A phenylalanine one step from the end of the chain lies among leucines and the N-terminal methionine, in a greasy patch bordered by acidic and polar residues. This is the binding site on our target, a thioredoxin-like fold domain-containing protein from Salipaludibacillus.

Target sequence: MDVKIYINSTINSKLFEKRVSDVMDQLGLQAEFISVDHSKASSQHPFYTPALYIDGNLISSGKVLSKEEILKCFL

The binder is an antibody Fv, which starts as: VH: QVQLVQSGAEVKKPGSSVKVSCKASGGIKGIFTSSWVRQAPGQGLEWMGGIFYRNGKPNYAQKFQGRVTITADESSAYMELSSLRSEDTAVYYCATITLELPPALHHYWGQGTLVTVSS VL: DIQMTQSPSTLSASVGDRVTITCRASQNVGTRIAWYQQKPGKAPNLLIYKADDLHTGVPSRFSGSGSGTEFTLTISSLQPDDLATYYCQQYYSRYTFGQGTKVEVK

Here is the predicted structure of the unmutated complex.
């Protein structure tokens, strides 16, 4: 299972990152955390961070989901 | 609350295959993975593999790669072990990780299925 | 696959003793360790997850510690009901069990 998180340096992104990390620990998964603040211009990402992808599908964008909401994304 | 009910005991000859089923009461809703764990008589627990319900993709322990196939449908998971040897005589458990708080990891286990391999 | 090595394999202790079981991972698993108790003829029961968090209903005499590659399960005062085999399990990458530690009461 492939989990990717797009974040920036805001407090909201840091909160989301911690919540996702906690859920990944619970489920025994690894998430790739991708900063959108740096160099790779013109990538075709969703541009409302934080964003959550599961197996290449955009699940959430521009929302700071709770741990319970993040867990439900894995249904 | 998840209850896991496994298929009955089996006696198999070397070289054959066995398929064990694990039915989740109320279906697979809220289940993240089903794992298969075996225990030979007097021995420890050995994880064989599991399946992610969200994407249907299995993943296998290196020792069993090539001999084990794990599948799932709406209510059940299945484990098939091929090219059976006497060393495969064991109790086979299914266990689940659920999408619940507080975390429960492999809290739900089936009753176990004895598979005996003898000539 | 990540190897999990438990020690000791068998442990004899008296009721009331402090019992310590160790588990070592072949690579860093963070805190992604669970501990299970298994009694003869029964499926395992989850005791501890995330290295030190007690599963619901587990007596407080059970505790866990560790991170990285070394982990410990402690029973602060052994009870007769604690006669069982104990397994660690990593869930950092797939799921690998230790070999088990059988706890016997003297």
């Amino acid at each position: 299972m492939d989990v990717k998180i797009y974040i920036n340096s805001t407090i909201n992104s840091k909160l989301f990152e911690k919540r996702v990390s906690d859920v990944m620990d619970q489920l025994g998964l690894q998430a790739e955390f991708i900063s959108v603040d740096h160099s790779k211009a013109s990538s075709q990402h969703p541009f409302y961070t934080p964003a959550l992808y599961i197996d290449g599908n955009l699940i959430s964008s521009g929302k700071v989901l709770s741990k319970e909401e993040i867990l439900k994304c894995f249904l | 609350q998840v209850q896991l009910v496994q298929s009955g005991a089996e006696v198999k000859k070397p070289g054959s295959s066995v398929k064990v089923s694990c039915k989740a009461s109320g279906g697979i809703k809220g289940i993240f993975t089903s794992s298969w764990v075996r225990q030979a008589p007097g021995q420890g627990l050995e994880w064989m593999g599991g399946i992610f319900y969200r994407n249907g993709k299995p993943n296998y322990a290196q020792k069993f790669q090539g001999r084990v196939t794990i599948t799932a449908d709406e209510s059940s998971a299945y484990m098939e072990l091929s090219s059976l040897r006497s060393e495969d005589t064991a109790v086979y458990y299914c266990a689940t990780i659920t999408l619940e708080l507080p975390p429960a990891l492999h809290h739900y286990w089936g009753q176990g299925t004895l598979v005996t391999v003898s000539s | 696959d990540i190897q999990m090595t438990q020690s000791p394999s068998t442990l004899s202790a008296s009721v009331g003793d402090r019992v310590t079981i160790t588990c070592r991972a072949s690579q860093n698993v963070g805190t992604r360790i669970a501990w299970y108790q298994q009694k003869p003829g029964k499926a395992p029961n989850l005791l501890i997850y995330k290295a030190d968090d007690l599963h619901t209903g587990v007596p407080s005499r059970f505790s866990g510690s560790g991170s990285g590659t070394e982990f410990t399960l402690t029973i602060s005062s052994l009870q007769p009901d604690d006669l069982a085999t104990y397994y660690c399990q990593q869930y950092y990458s797939r799921y690998t069990f230790g070999q088990g530690t059988k706890v016997e009461v003297k």

Structures and binding changes alike come from computer prediction, not from the lab. Binder residues are marked HC for heavy chain or LC for light chain, and unmarked residues belong to the target. Numbering runs sequentially along each chain and follows no antibody scheme.

In the starting model, HC Phe32, HC Phe52 and HC Leu99, one from each heavy-chain CDR loop, cover the patch around Met1, Leu27, Leu29 and Phe74. The light chain meets the stretch from Met24 to Gln30, where a helix runs into a loop. Each candidate is built on the best design so far, the incumbent, and compared with it.

What happens with HC Phe32Asp/LC Arg32His? The pair is predicted to destabilize the complex severely. In the incumbent, HC Phe32 in CDR-H1 rests against Met1, Leu27, Leu29 and Phe74. LC Arg32 in CDR-L1 forms a salt bridge with Asp25, lies against Gly28 and hydrogen-bonds to the backbone of Met24 and Leu29. The candidate cannot be placed reliably, so its contacts are unknown. Burying a carboxylate among hydrophobic side chains is costly, and histidine is shorter than arginine and mostly neutral, so either change could be responsible.

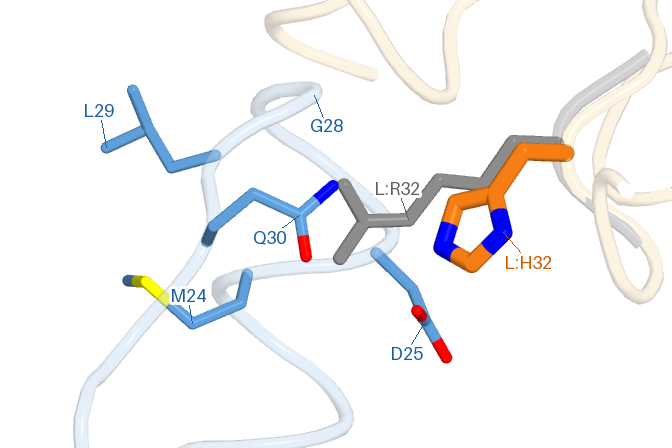
LC Arg32His laid onto the incumbent's pose, with the old side chain in gray, the new one in orange and target residues including Met24, Asp25 and Leu29 in blue. These views use one predicted model apiece and draw its polar contacts as dashes; some don't hold up in repeat predictions, and the text doesn't count them.

How does HC Phe32Leu/HC Pro103Ala fare? It underperforms in silico. HC Leu32 keeps Leu27 and Phe74 but misses Met1 and Leu29. In CDR-H3, HC Pro103 leans on Gln26, whereas the alanine only grazes Gln26 and Leu27. The pose also shifts, and HC Leu99 loses Leu27. Thinner coverage of the patch and a loop freed from proline's constraint are both plausible causes.

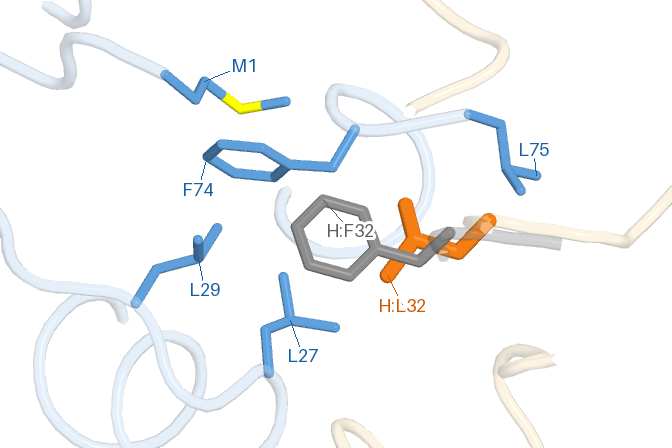
HC Phe32Leu beside target Met1, Leu27, Leu29, Phe74 and Leu75.

What about HC Phe52Pro/LC Arg32His? This candidate is predicted to bind far more weakly, and it yields no trustworthy pose. The incumbent's HC Phe52, in CDR-H2, covers Met1 and Leu29. Proline has much less reach and could bend the loop, while the histidine again puts the salt bridge to Asp25 at risk. The two effects cannot be separated here.

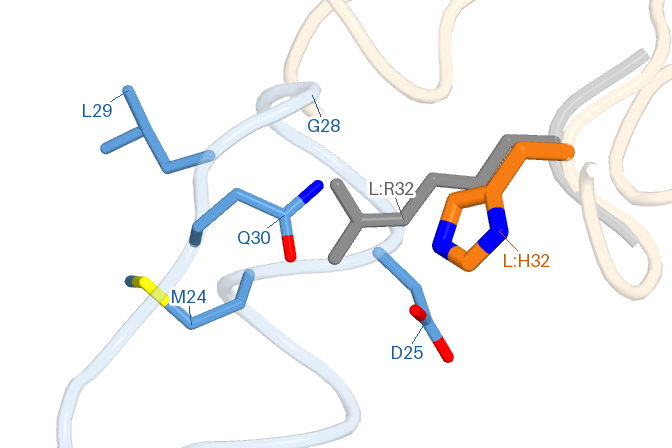
LC Arg32His superimposed on the incumbent's pose, near target Met24, Asp25, Gly28 and Leu29.

What does HC Leu99Phe do on its own? It is predicted to destabilize the complex. Leucine and phenylalanine at this CDR-H3 position touch the same residues, Leu27, Leu71, Phe74 and Leu75, so the contacts do not explain the loss. Perhaps the larger, flat ring fits this space less comfortably, since hydrophobic packing depends on shape as well as greasiness.

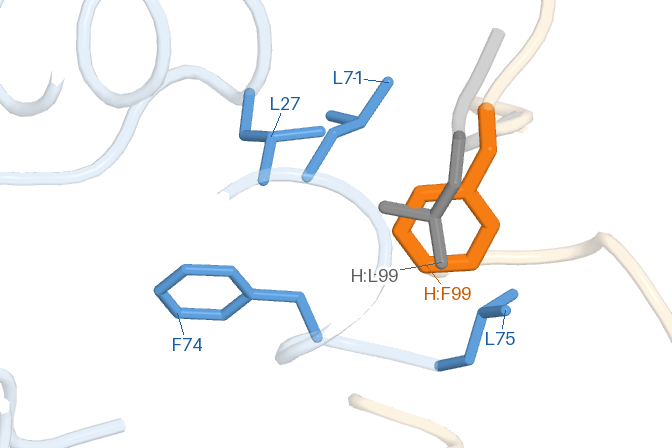
HC Leu99Phe among target Leu27, Leu71, Phe74 and Leu75.

And if a ring gives way to a flexible chain, as in HC Phe32Met? The candidate is predicted to bind more weakly. Methionine holds on to Leu27 but gives up Met1, Leu29 and Phe74. Because this change stands alone, it shows that being hydrophobic is not sufficient at this position. A slender, mobile chain probably covers the patch less well than the broad ring does.

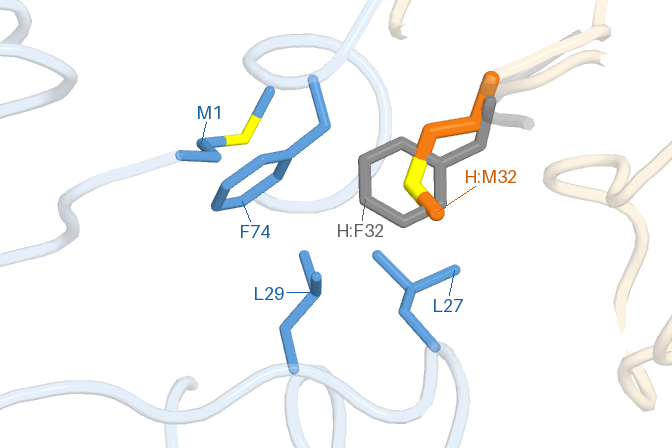
HC Phe32Met with target Met1, Leu27, Leu29 and Phe74.

Where does HC Pro103Tyr/LC Arg32His land? It underperforms in silico by a wide margin. The proline's contact with Gln26 and the arginine's polar network are both at stake, and the modelled pose is too uncertain to show what replaces them. Every candidate carrying LC His32 has fallen far behind, each with a different partner change. That casts suspicion on losing the arginine, although the histidine is never tested alone.

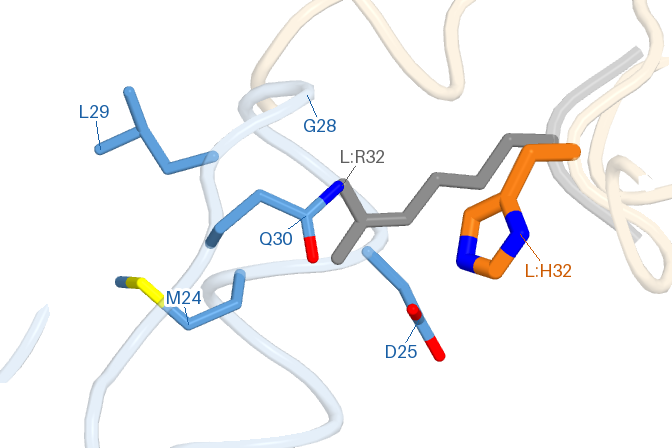
LC Arg32His set onto the incumbent's pose, alongside target Met24, Asp25, Leu29 and Gln30.

What follows from exchanging an arginine on each chain, in HC Arg54Asn/LC Arg32Tyr? Binding is predicted to be far weaker, with no dependable pose. In the incumbent, HC Arg54 in CDR-H2 lies along Met1, Ile54, Phe74 and Leu75 and hydrogen-bonds to the backbone of Cys73 and Leu75. Both arginines sit near the ends of target helices, where exposed carbonyls generally welcome a positive hydrogen-bond donor. Neither replacement offers that charge, which may explain the result, though the share of each is unknown.

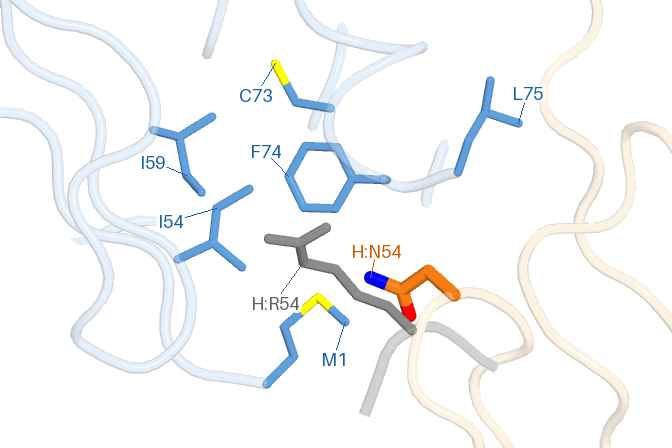
HC Arg54Asn laid onto the incumbent's pose, with target Met1, Ile54, Cys73, Phe74 and Leu75.

How do two isoleucines, HC Phe32Ile/HC Thr98Ile, compare? They perform about the same in silico, and the incumbent stays. HC Ile32 keeps Leu27 and trades Met1, Leu29 and Phe74 for Leu75. HC Thr98 only brushes Gln26 and Leu27, and its replacement makes no lasting contact. Elsewhere in CDR-H3, HC Leu99 swaps Leu27 for Lys72, and HC Leu105 picks up Leu71. This repacking may offset the missing ring, so the tie does not establish that HC Ile32 would do as well alone.

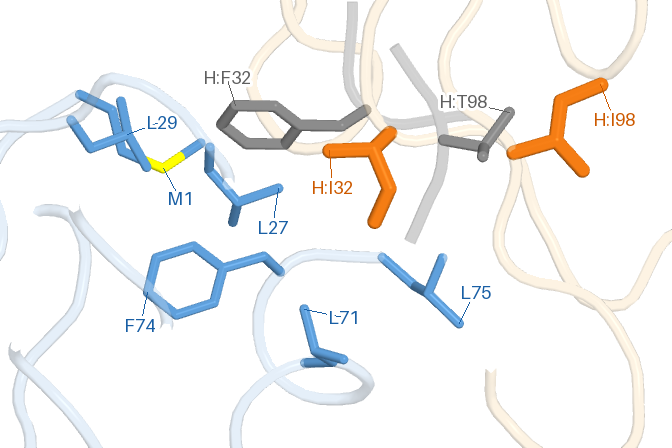
HC Phe32Ile/HC Thr98Ile with target residues including Leu27, Leu71, Phe74 and Leu75.

What comes of enlarging a CDR-L3 ring with LC Tyr92Trp? Predicted binding is essentially unchanged, and the change is not kept. Either residue lies against Gln30 and hydrogen-bonds to it through the binder's backbone. Such a bond needs no particular side chain, which probably explains the tolerance.

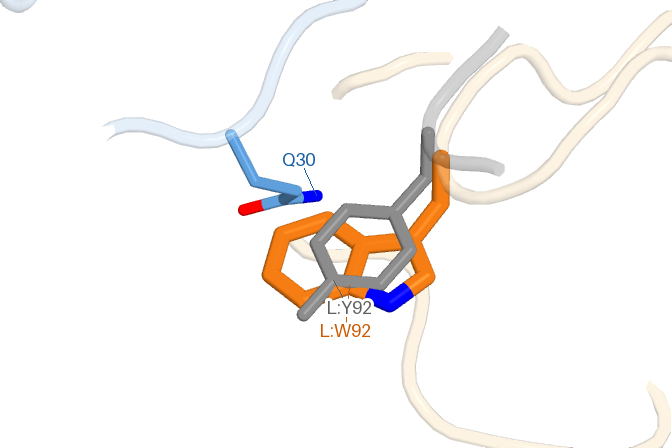
LC Tyr92Trp next to target Gln30.

What is the effect of HC Phe32Val/HC Asn55Tyr? The pair is predicted to destabilize the complex greatly, and no reliable arrangement emerges. Valine offers less surface to the hydrophobic patch than phenylalanine. HC Asn55, in CDR-H2, hydrogen-bonds to the target's Asp55, and a much longer tyrosine is unlikely to reproduce that geometry. This candidate alone cannot tell us which matters more.

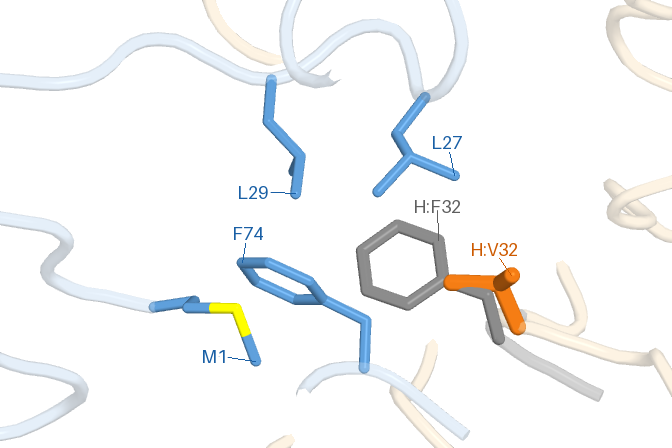
HC Phe32Val superimposed on the incumbent's pose, beside target Met1, Leu27, Leu29 and Phe74.

How does a positive charge in CDR-L3, LC Tyr95Arg, play out? It outperforms the starting design in silico and becomes the incumbent. The tyrosine just skims Leu27, and the arginine just skims Leu27 and Gly28, so direct contacts explain little. One possibility is a longer-range attraction to the helix end near Asp25, but no new salt bridge appears.

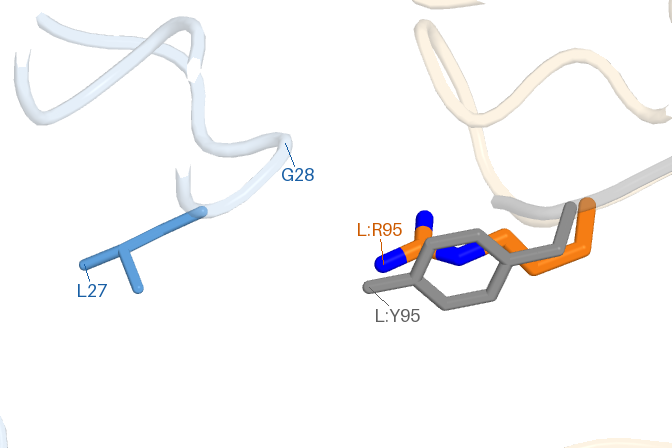
LC Tyr95Arg near target Leu27 and Gly28.

With LC Arg95 in place, what does HC Lys29Phe/LC Tyr49Leu do? It is predicted to bind more tightly, and both changes are carried forward. HC Lys29 in CDR-H1 has no stable contact with the target, whereas the phenylalanine settles against Lys72 and Leu75. The framework residue at LC position 49 makes no steady contact before or after.

The surroundings adjust as well. HC Phe32 gains Leu71 and Leu75 while leaving Leu29, HC Leu105 takes over Leu71 from HC Leu99, and LC Arg32 loses its hydrogen bond to Met24. The new ring looks the likelier contributor, since it extends the hydrophobic cover and removes a positive charge near Lys72, but neither change is tested separately.

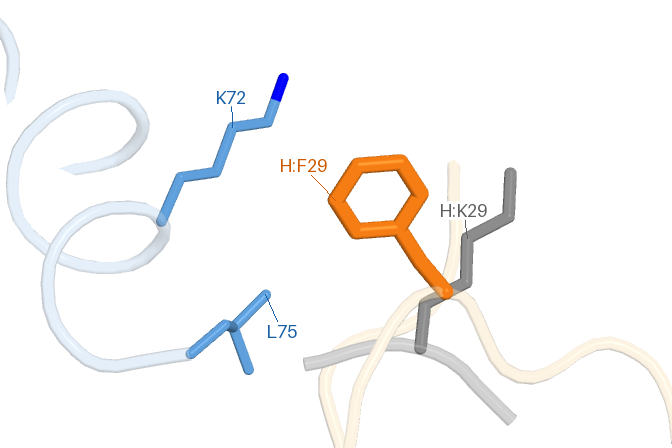
HC Lys29Phe with target Lys72 and Leu75, the old binder laid onto the new pose.

What happens when HC Asn55Tyr is made by itself? The candidate is predicted to bind far more weakly than the incumbent. The hydrogen bond to Asp55 disappears, and the tyrosine lies against Met1 and Ile54, which HC Arg54 no longer touches. The ring thus seems to sacrifice a polar bond only to displace its neighbor. This change could also account for the earlier result with HC Val32, so the valine's own effect remains open.

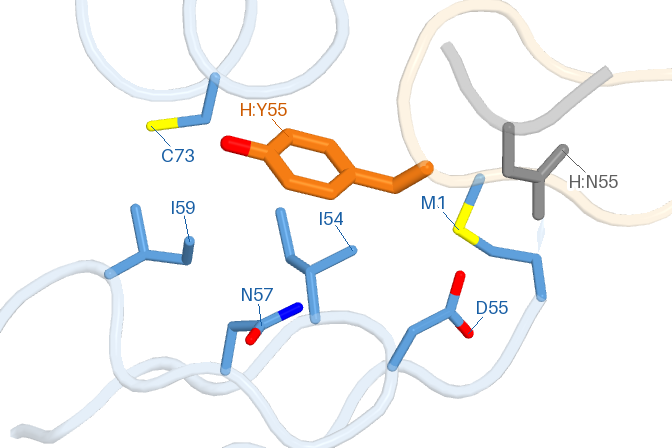
HC Asn55Tyr among target residues including Met1, Ile54 and Asp55.

How does HC Phe32Leu behave alone, in this newer background? It is predicted to destabilize the complex. The phenylalanine now spans Leu27, Leu71, Phe74 and Leu75, while leucine reaches only Phe74 and Leu75. HC Leu99 gains Leu71 and Lys72, and HC Arg54 gains a hydrogen bond to the backbone of Leu75, but these apparently do not compensate. As with methionine, narrower coverage of the patch is the likely cost.

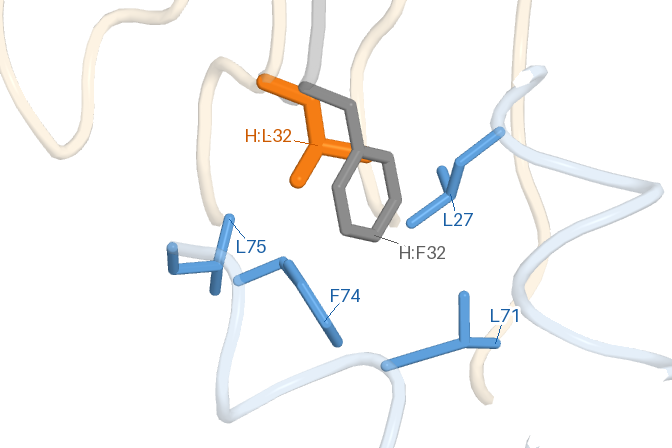
HC Phe32Leu beside target Leu27, Leu71, Phe74 and Leu75.

What does a larger ring in CDR-H2, HC Phe52Trp, bring? It is predicted to stabilize the complex and is kept. Tryptophan retains Met1 and Leu29 and also reaches Leu27, while LC Lys50 in CDR-L2 gains a salt bridge with Asp25. The broader indole probably fills this side of the patch more completely, and the added charge pair may help.

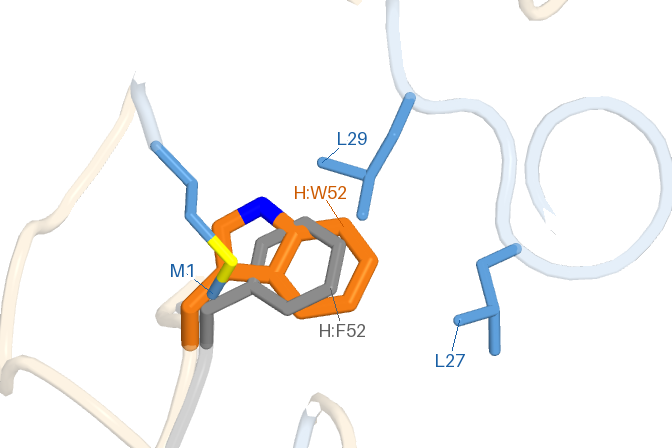
HC Phe52Trp with target Met1, Leu27 and Leu29.

That candidate is the best overall. It carries HC Lys29Phe/HC Phe52Trp/LC Tyr49Leu/LC Tyr95Arg and is predicted to bind far more tightly than the starting design.

Final sequence: VH: QVQLVQSGAEVKKPGSSVKVSCKASGGIFGIFTSSWVRQAPGQGLEWMGGIWYRNGKPNYAQKFQGRVTITADESSAYMELSSLRSEDTAVYYCATITLELPPALHHYWGQGTLVTVSS VL: DIQMTQSPSTLSASVGDRVTITCRASQNVGTRIAWYQQKPGKAPNLLILKADDLHTGVPSRFSGSGSGTEFTLTISSLQPDDLATYYCQQYYSRRTFGQGTKVEVK

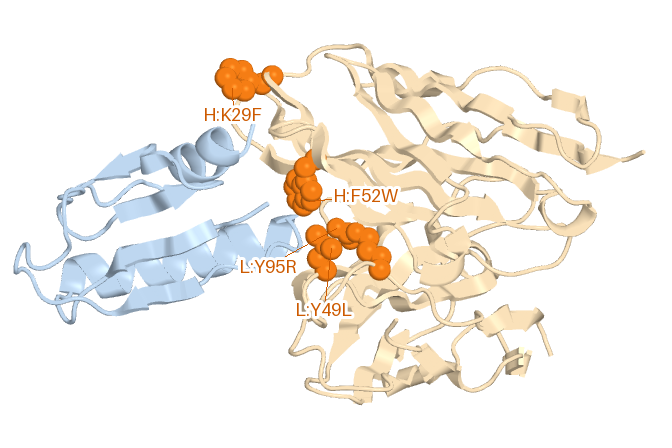
The whole final complex, with the target in pale blue, the binder in pale orange and the side chains that differ from the start as orange spheres.

Against this target, the predictions favor broad aromatic cover of the hydrophobic patch. That means HC Trp52 over Met1, Leu27 and Leu29, HC Phe32 over Leu27, Leu71, Phe74 and Leu75, and probably HC Phe29 against Lys72 and Leu75. Leucines complete the cover, with HC Leu99 on Leu75 and HC Leu105 on Gln26, Leu27 and Leu71.

Around the rim, they favor polar side chains of suitable length and charge. HC Asn55 bonds to Asp55, HC Arg54 reaches the backbone of Cys73, and LC Arg32 and LC Lys50 pair with Asp25, although the case for those two arginines rests on combined changes and the lysine is never varied. Arginine is also preferred to tyrosine at LC position 95, for unclear reasons, while LC position 92 accepts tyrosine or tryptophan beside Gln30.

The predictions argue against leucine or methionine at HC position 32, where isoleucine only draws level in the company of another change. They also disfavor phenylalanine at HC position 99 and, strongly, tyrosine at HC position 55. Extra bulk appears to pay where it reaches more of the hydrophobic surface, and to cost where it merely repeats existing contacts or replaces a hydrogen bond.